The target is an ATP-binding protein from Micrococcaceae.

Target sequence: MKSDARCRIEVVVSDGRELNGLLDKAVDTLLATALERKKNGILVTRHDGSRYTVELSDEVPYGLTHERSI

Starting nanobody binder, numbered sequentially along the chain: QLQLQESGPGLVKPSETLSLTCTVSGGSISDGDYSFGWIRQPPGKGLEWIGHIYDGAIISYNPSLENRVTISVDTSKNQFSLKLSSVTAADTAVYYCARAPYFYGDFNPDYVDYRGQGTLVTVSS

Modelled complex:
């Protein structure tokens, strides 16, 4: 899908106490698109201790949020 | 007074990495009312969004460039950077760093309120 940039966000956390707030903001950024499309849920991926991605994903049912580590 | 200033080499060889830094003064890149980002203008073409940062930590990329672009943030220096890998002549452009009000994770060049002077980066042998 060519326009997926606004469906995928990177979050870089320098202070672990800020993580949940930043992830909430990243999810909020995608909510308008998710509600408009009504097709995908949200996948939060931890890549390492400071780097996360938040994205709309076909792997997640609409209305749900899944988290994974890789 | 908010100011943005681009810095970095103006000449890059094909296949190498273009690297630029934006220094922000008179305001904070962690200000949650705004996004800070990179845009570019190839010769004779319109402005193209590259990527942006919201709240100093939340980074989005133009999907046409996302596999070649990295944006980094150094909040202690109030700086953010652009690296664009595997450049070709098509990447020759004037590069600007810019600020815009935050709109739902979007960074629209039409709503930029502050922009640097721009720096020409030429990709050439």
């Amino acid at each position: 899908m060519k326009s997926d940039a606004r469906c995928r966000i990177e979050v870089v956390v320098s202070d672990g106490r800020e993580l949940n707030g930043l992830l909430d903001k990243a999810v909020d950024t995608l909510l308008a698109t998710a509600l408009e499309r009504k097709k995908n849920g949200i996948l939060v991926t931890r890549h390492d201790g400071s780097r996360y991605t938040v994205e709309l994903s076909d792997e997640v049912p609409y209305g749900l949020t899944h988290e994974r580590s890789i | 007074q908010l100011q943005l200033q681009e810095s970095g080499p103006g000449l890059v060889k094909p296949s190498e990495t273009l690297s630029l830094t934006c220094t922000v003064s008179g305001g904070s890149i962690s200000d949650g009312d705004y996004s800070f980002g990179w845009i570019r203008q190839p010769p004779g073409k319109g402005l193209e969004w590259i990527g942006h940062i919201y709240d100093g930590a939340i980074i989005s990329y133009n999907p046409s460039l996302e596999n070649r672009v990295t944006i980094s943030v150094d909040t202690s220096k109030n700086q953010f950077s652009l690296k664009l890998s595997s450049v070709t002549a098509a990447d020759t452009a004037v590069y600007y760093c810019a600020r815009a009000p935050y709109f739902y994770g979007d960074f629209n060049p039409d709503y930029v309120d502050y922009r640097g002077q721009g720096t020409l980066v030429t990709v050439s042998s």

Every structure and outcome here comes from computation, and none from measurement.

Will the target be bound less tightly after A57G? Yes, far less tightly, by prediction. In the parent, A57 of the binder's CDR2 makes a backbone-to-backbone hydrogen bond with target V12 and rests against target L22, whereas the mutant cannot be placed on the target with confidence. Glycine can form the same hydrogen bond, so the likely costs are the missing methyl group and a more flexible backbone.

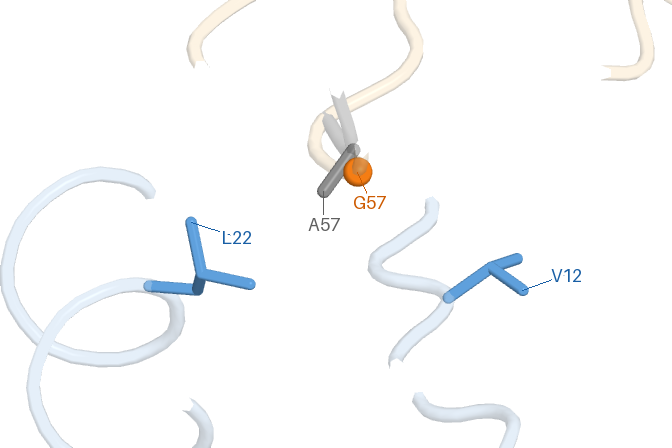
A57G beside target V12 and L22, with the old side chain in gray, the new residue in orange and the target's residues in blue. In every panel, a dashed line is a polar contact in that particular model; a bond that most other predictions lack is treated as absent in the text.

Does D106N weaken or strengthen binding to the target? It weakens predicted binding. The binder's D106, in CDR3, has no consistent partner in this parent, and the asparagine only grazes target D4 and R6. Removing a negative charge near that arginine may matter, but such faint contacts do not settle the cause.

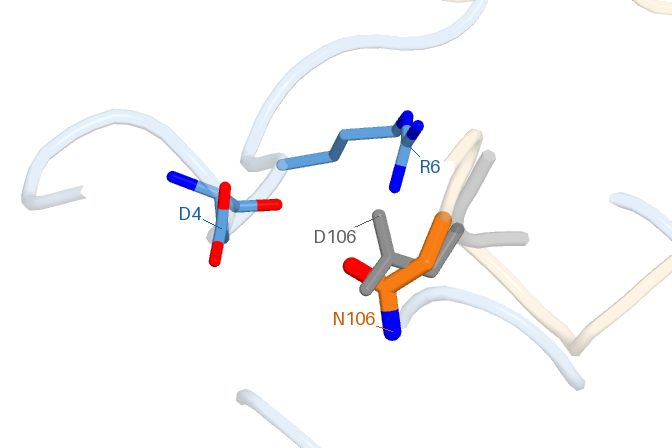
The binder's D106N edit, shown with target D4 and R6.

Does A57F reduce the binder's affinity for the target? Yes, computed affinity drops sharply. Alanine fits against target L22 while its backbone pairs with target V12; with phenylalanine, no reliable complex emerges. The ring is probably too bulky to let the backbones meet. Taken with the glycine result, this suggests a site that suits a small side chain.

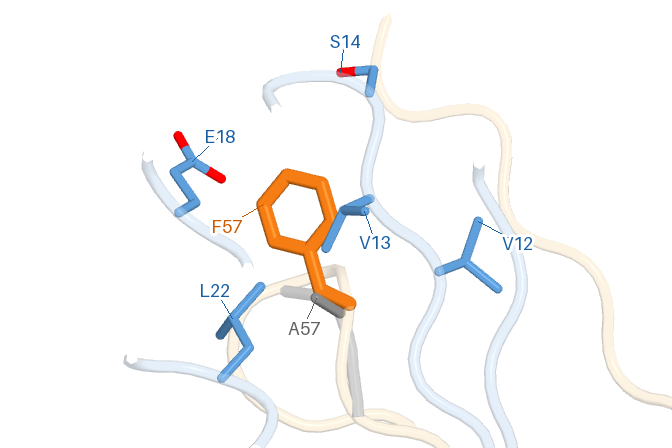
The binder's A57F edit among target V12, V13, S14, E18 and L22.

Could I58Y, I59N and Y61M together boost the binder's hold on the target? No, they are predicted to reduce it greatly. In the parent's CDR2, I58 lies against L22 and K25 of the target's helix, I59 pairs its backbone with target E10, and Y61 also hydrogen-bonds to E10. The mutant's placement is uncertain. Crowding at the helix or disturbed strand pairing could be responsible, but no single edit can be blamed.

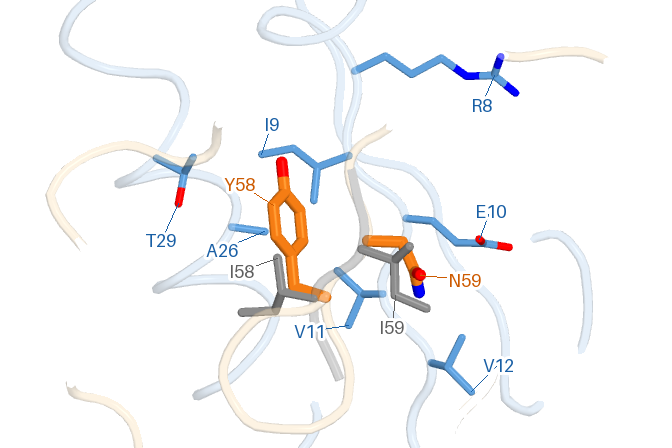
I58Y and I59N, overlaid on the parent's pose, with target R8 through V12, A26 and T29.

Will the target be held less tightly after I58L? No, it is modelled as more tightly held. Isoleucine at binder position 58 contacts target L22 and K25. Leucine keeps both and adds A26 on the target's helix and I9 and V11 on its strand. Moving the branch one carbon farther from the backbone seems to fit the same hydrophobic bulk better between helix and strand. This mutant becomes the parent.

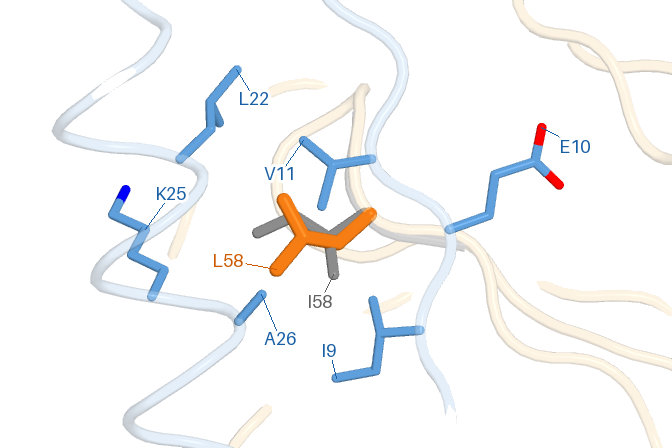
The binder's I58L edit with target I9, V11, L22, K25 and A26.

Does Y61W strengthen or weaken binding? It is expected to weaken it. The binder's Y61 only brushes target E10 in the current parent. Tryptophan lies against target R8 and E10, and the neighboring binder S60 gains a hydrogen bond to the backbone of R8. These gains do not explain the decline, and they show that a design can touch more of its target yet fare worse.

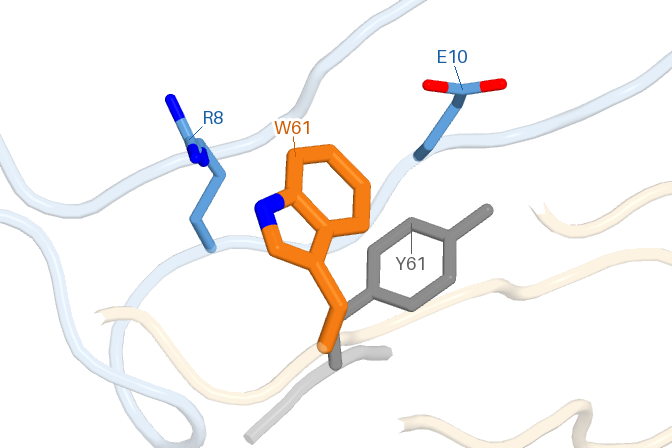
The binder's Y61W edit next to target R8 and E10.

Do Y54N, D55A and I59V reduce affinity for the target? Yes, predicted affinity falls a long way. In the parent's CDR2, Y54 skims target K25, D55 forms a salt bridge with it, and I59 pairs with the backbone of target E10. The mutant has no dependable bound arrangement. Alanine cannot make that salt bridge, but the loss of the aromatic ring or the shorter side chain at 59 could matter as much.

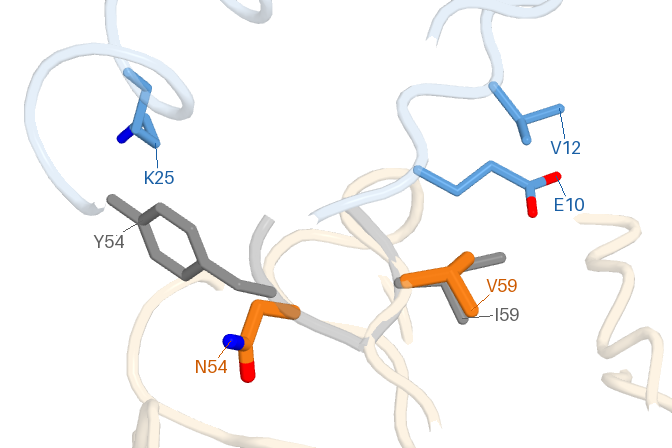
The binder's I59V and Y54N edits with target E10, V12 and K25.

Could G105N boost binding to the target? No, predicted binding stays about level. The binder's G105, in CDR3, makes no lasting contact, while asparagine hydrogen-bonds to the backbone of target A5 and meets target I9 and T29. Perhaps the cost of stripping water from the amide, or of restricting the loop's shape, cancels the benefit. The parent keeps glycine.

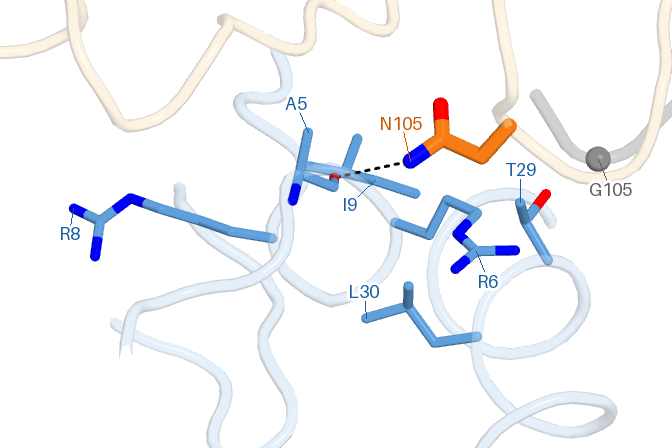
The binder's G105N edit near target A5, I9 and T29.

Will the target be bound less tightly after Y54F? No, about equally tightly in the prediction. Either ring at binder position 54 makes only glancing contact with target K25, so the hydroxyl appears dispensable. The binder's L58 loses its contact with target V11 at no evident cost. The edit is not carried forward.

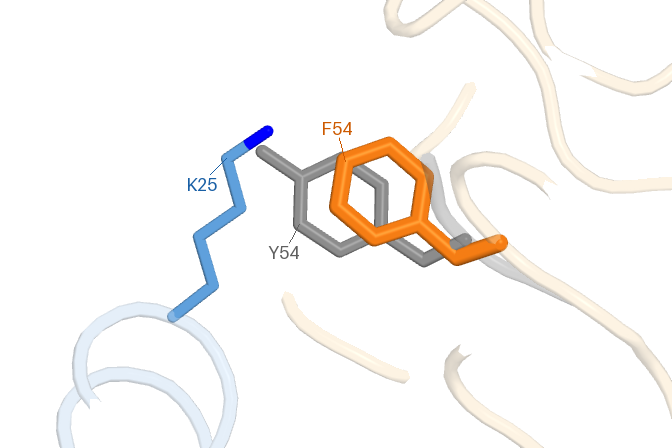
The binder's Y54F edit beside target K25.

Does D106Q weaken or strengthen binding? Neither; computed binding is steady. In the current parent, binder D106 forms a salt bridge with target R6. Glutamine gives up the charge but still lies against the arginine, which may compensate. The shorter asparagine fared worse, though on a different parent, so the comparison is loose. Aspartate stays.

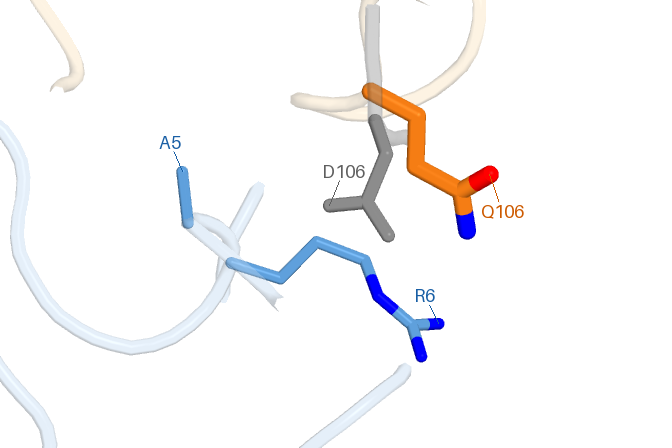
The binder's D106Q edit with target A5 and R6.

Does D106K reduce the binder's affinity? Yes, modelled affinity decreases steeply. The salt bridge from binder D106 to target R6 is no longer possible, and the mutant finds no convincing position on the target. Lysine would bring a positive charge toward another positive charge, and repulsion would explain why it does so much worse than neutral glutamine.

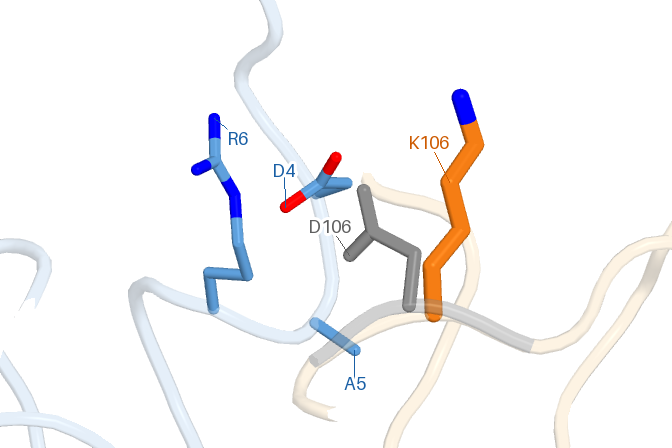
The binder's D106K edit with target D4, A5 and R6.

Could S60Q boost the binder's grip on the target? Yes, it is predicted to. The binder's S60, in CDR2, scarcely reaches target A5, R8 and I9. Glutamine hydrogen-bonds to the backbone of A5 and settles against A5 and I9. Its extra length apparently spans a gap, bringing an amide to the target's loop while its carbon chain covers nonpolar surface. This mutant is the new parent, carrying I58L and S60Q.

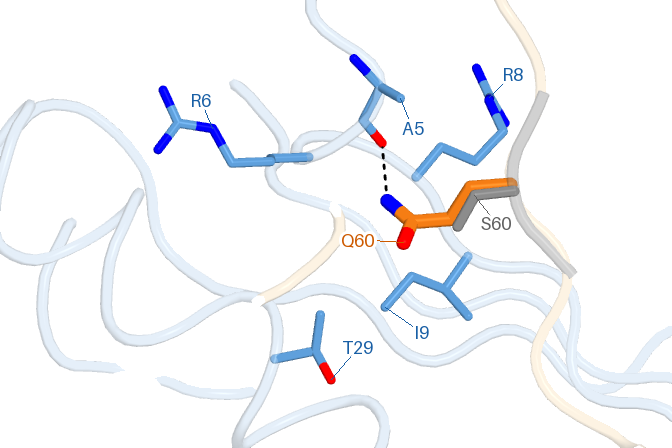
The binder's S60Q edit among target A5, R6, R8, I9 and T29.

Will the target be held less tightly after D55V? No, the predicted hold is much the same. The binder's D55 both lies against target K25 and forms a salt bridge with it, and valine keeps only the packing. Lysine has a long hydrocarbon stem, so nonpolar contact may be a fair exchange for the charge pair. The parent is unchanged.

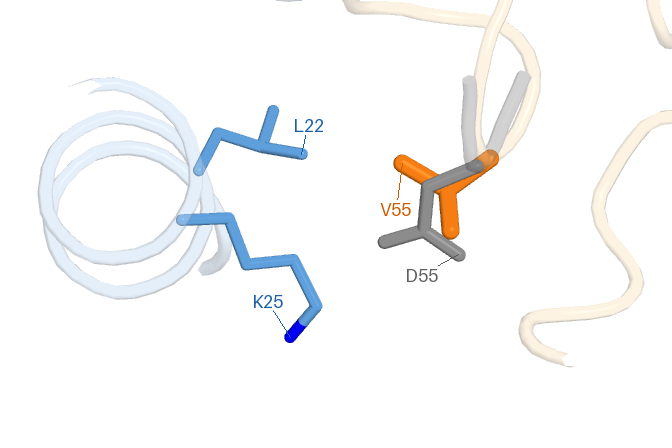
The binder's D55V edit beside target L22 and K25.

Do D55E, Q60L and D106Q weaken or strengthen binding? They weaken it greatly in the prediction. Binder E55 keeps the packing and salt bridge with target K25. Binder L60 still meets target A5 and I9 but cannot make glutamine's hydrogen bond, and binder Q106 trades the salt bridge with target R6 for simple contact. Since D106Q alone was tolerated in an earlier parent, the lost hydrogen bond is a reasonable suspect, although this mutant does not isolate it.

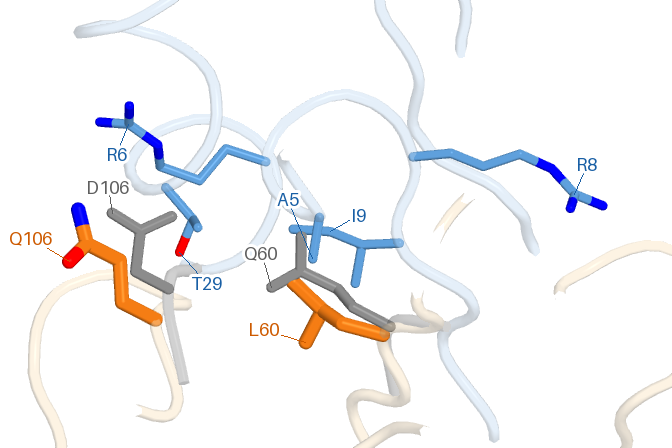
The binder's Q60L and D106Q edits with target A5, R6 and I9.

Does S30T reduce affinity for the target? No, computed affinity seems steady. Neither serine nor threonine at this position in the binder's CDR1 keeps any contact with the target, so the extra methyl group presumably has little to act on. The edit is left behind.

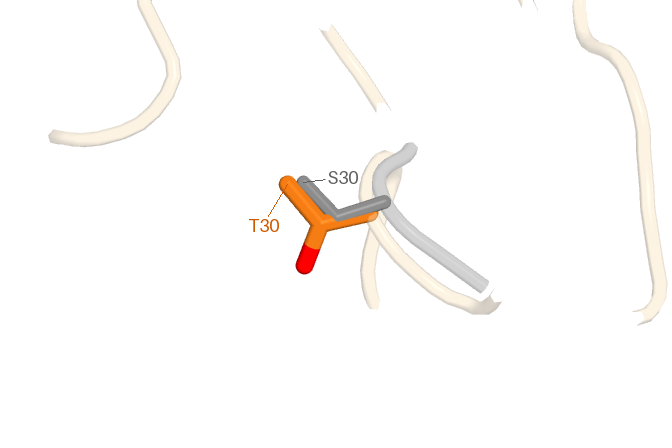
The binder's S30T edit, with no target residue near enough to draw.

Could Y61G boost binding? No, it is expected to reduce binding. The binder's Y61 lightly touches target A5 and E10, and glycine retains only the touch on A5. Elsewhere, binder Y54 moves into closer contact with target K25, but framework residue E66 loses its salt bridge with target R8. Glycine may loosen this stretch of the binder, so the tyrosine could matter more than its own contacts suggest.

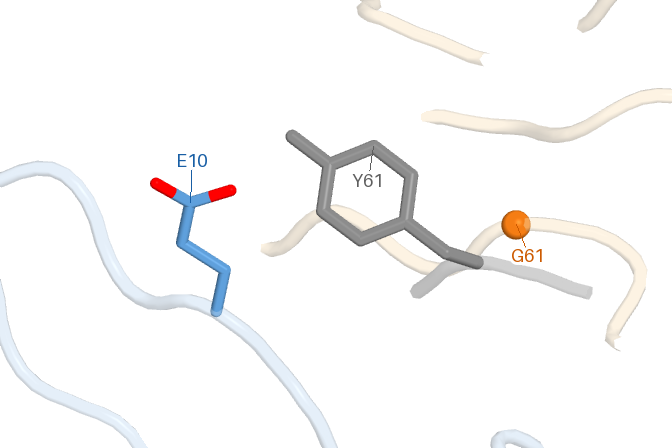
The binder's Y61G edit next to target E10.

Will the target be bound less tightly after G32T, Q60S and F103P? Yes, less tightly, as modelled. Binder T32 in CDR1 picks up a faint contact with target K25, and position 103 in CDR3 has no regular partner before or after. Serine at binder position 60 gives up the hydrogen bond to target A5 and the close fit against A5 and I9. Undoing that earlier gain is the likeliest cause, though the other edits may contribute.

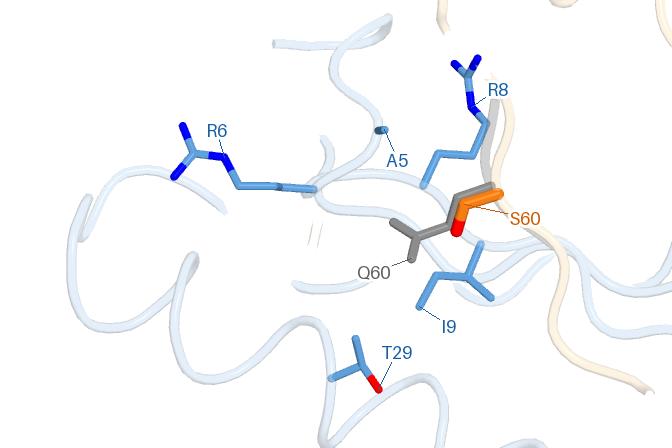
The binder's Q60S edit among target A5, R6, R8, I9 and T29.

Do L58M, I59F and Y61E strengthen or weaken binding? They weaken predicted binding severely. In the parent, L58 sits between the target's helix and strand, I59 pairs with the backbone of target E10, and Y61 grazes target A5 and E10. No trustworthy complex is found for the mutant. A poorer fit at 58, extra bulk at 59 and a negative charge near E10 are all plausible causes, and they cannot be separated here.

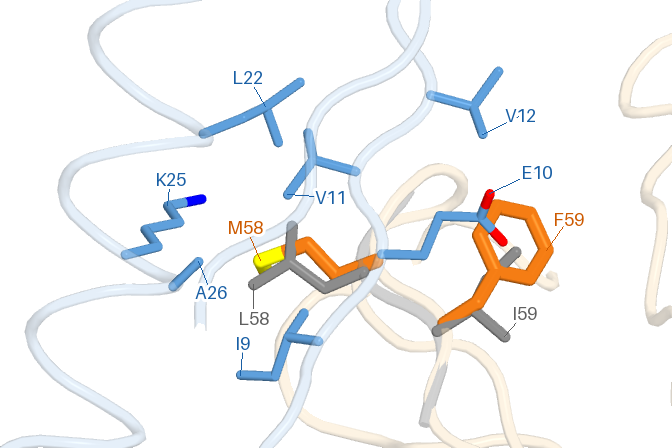
The binder's L58M and I59F edits with target I9 through V12, L22, K25 and A26.

Do D31S, S35L and D55V reduce the binder's affinity? No, predicted affinity increases. Binder V55 again stays against target K25 without aspartate's salt bridge, while CDR1 positions 31 and 35 make no sustained contact in either form, so the contacts do not account for the gain. D55V alone was neutral in this same parent, which points to one or both CDR1 edits, possibly acting with it. They might alter loop support or overall charge. All three edits are kept.

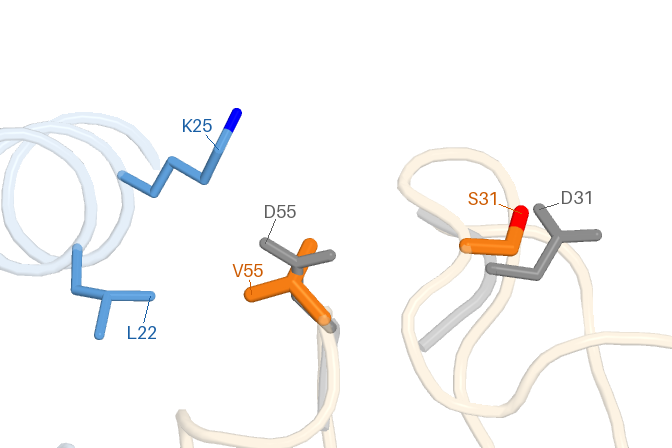
The binder's D55V and D31S edits, shown with target L22 and K25.

That mutant is the best design overall. It carries D31S, S35L, D55V, I58L and S60Q, its interface is modelled with confidence, and it is predicted to bind far better than the starting nanobody.

Final sequence: QLQLQESGPGLVKPSETLSLTCTVSGGSISSGDYLFGWIRQPPGKGLEWIGHIYVGALIQYNPSLENRVTISVDTSKNQFSLKLSSVTAADTAVYYCARAPYFYGDFNPDYVDYRGQGTLVTVSS

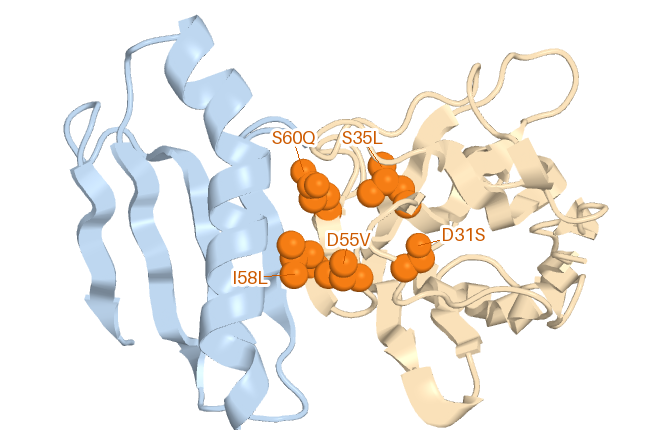
The whole final complex, with the target in pale blue, the binder in pale orange and the side chains that differ from the start as orange spheres.

What, then, does this target want from a binder? The predictions favor a CDR2 that runs along the target's strand, with the backbones of binder A57 and I59 bonded to target V12 and E10. They favor a small alanine at 57, a leucine at 58 to fill the hydrophobic space between strand and helix, and a glutamine at 60 to reach the backbone of target A5. Around this core, the binder's W49 meets target A5, its P63 meets target S3 and D4, its E66 forms a salt bridge with target R8, and its Y102 hydrogen-bonds to target T29, though no mutant tests these positions.

The edges allow more choice. Binder position 55 accepts aspartate or valine against target K25, and 106 accepts aspartate or glutamine against target R6. Tyrosine is preferred to tryptophan or glycine at binder position 61, and S31 and L35 are supported only as a set with V55. The predictions argue against glycine or a large ring at 57, a positive charge at 106, and changing several CDR2 residues at once, which fared far worse in every combination tried.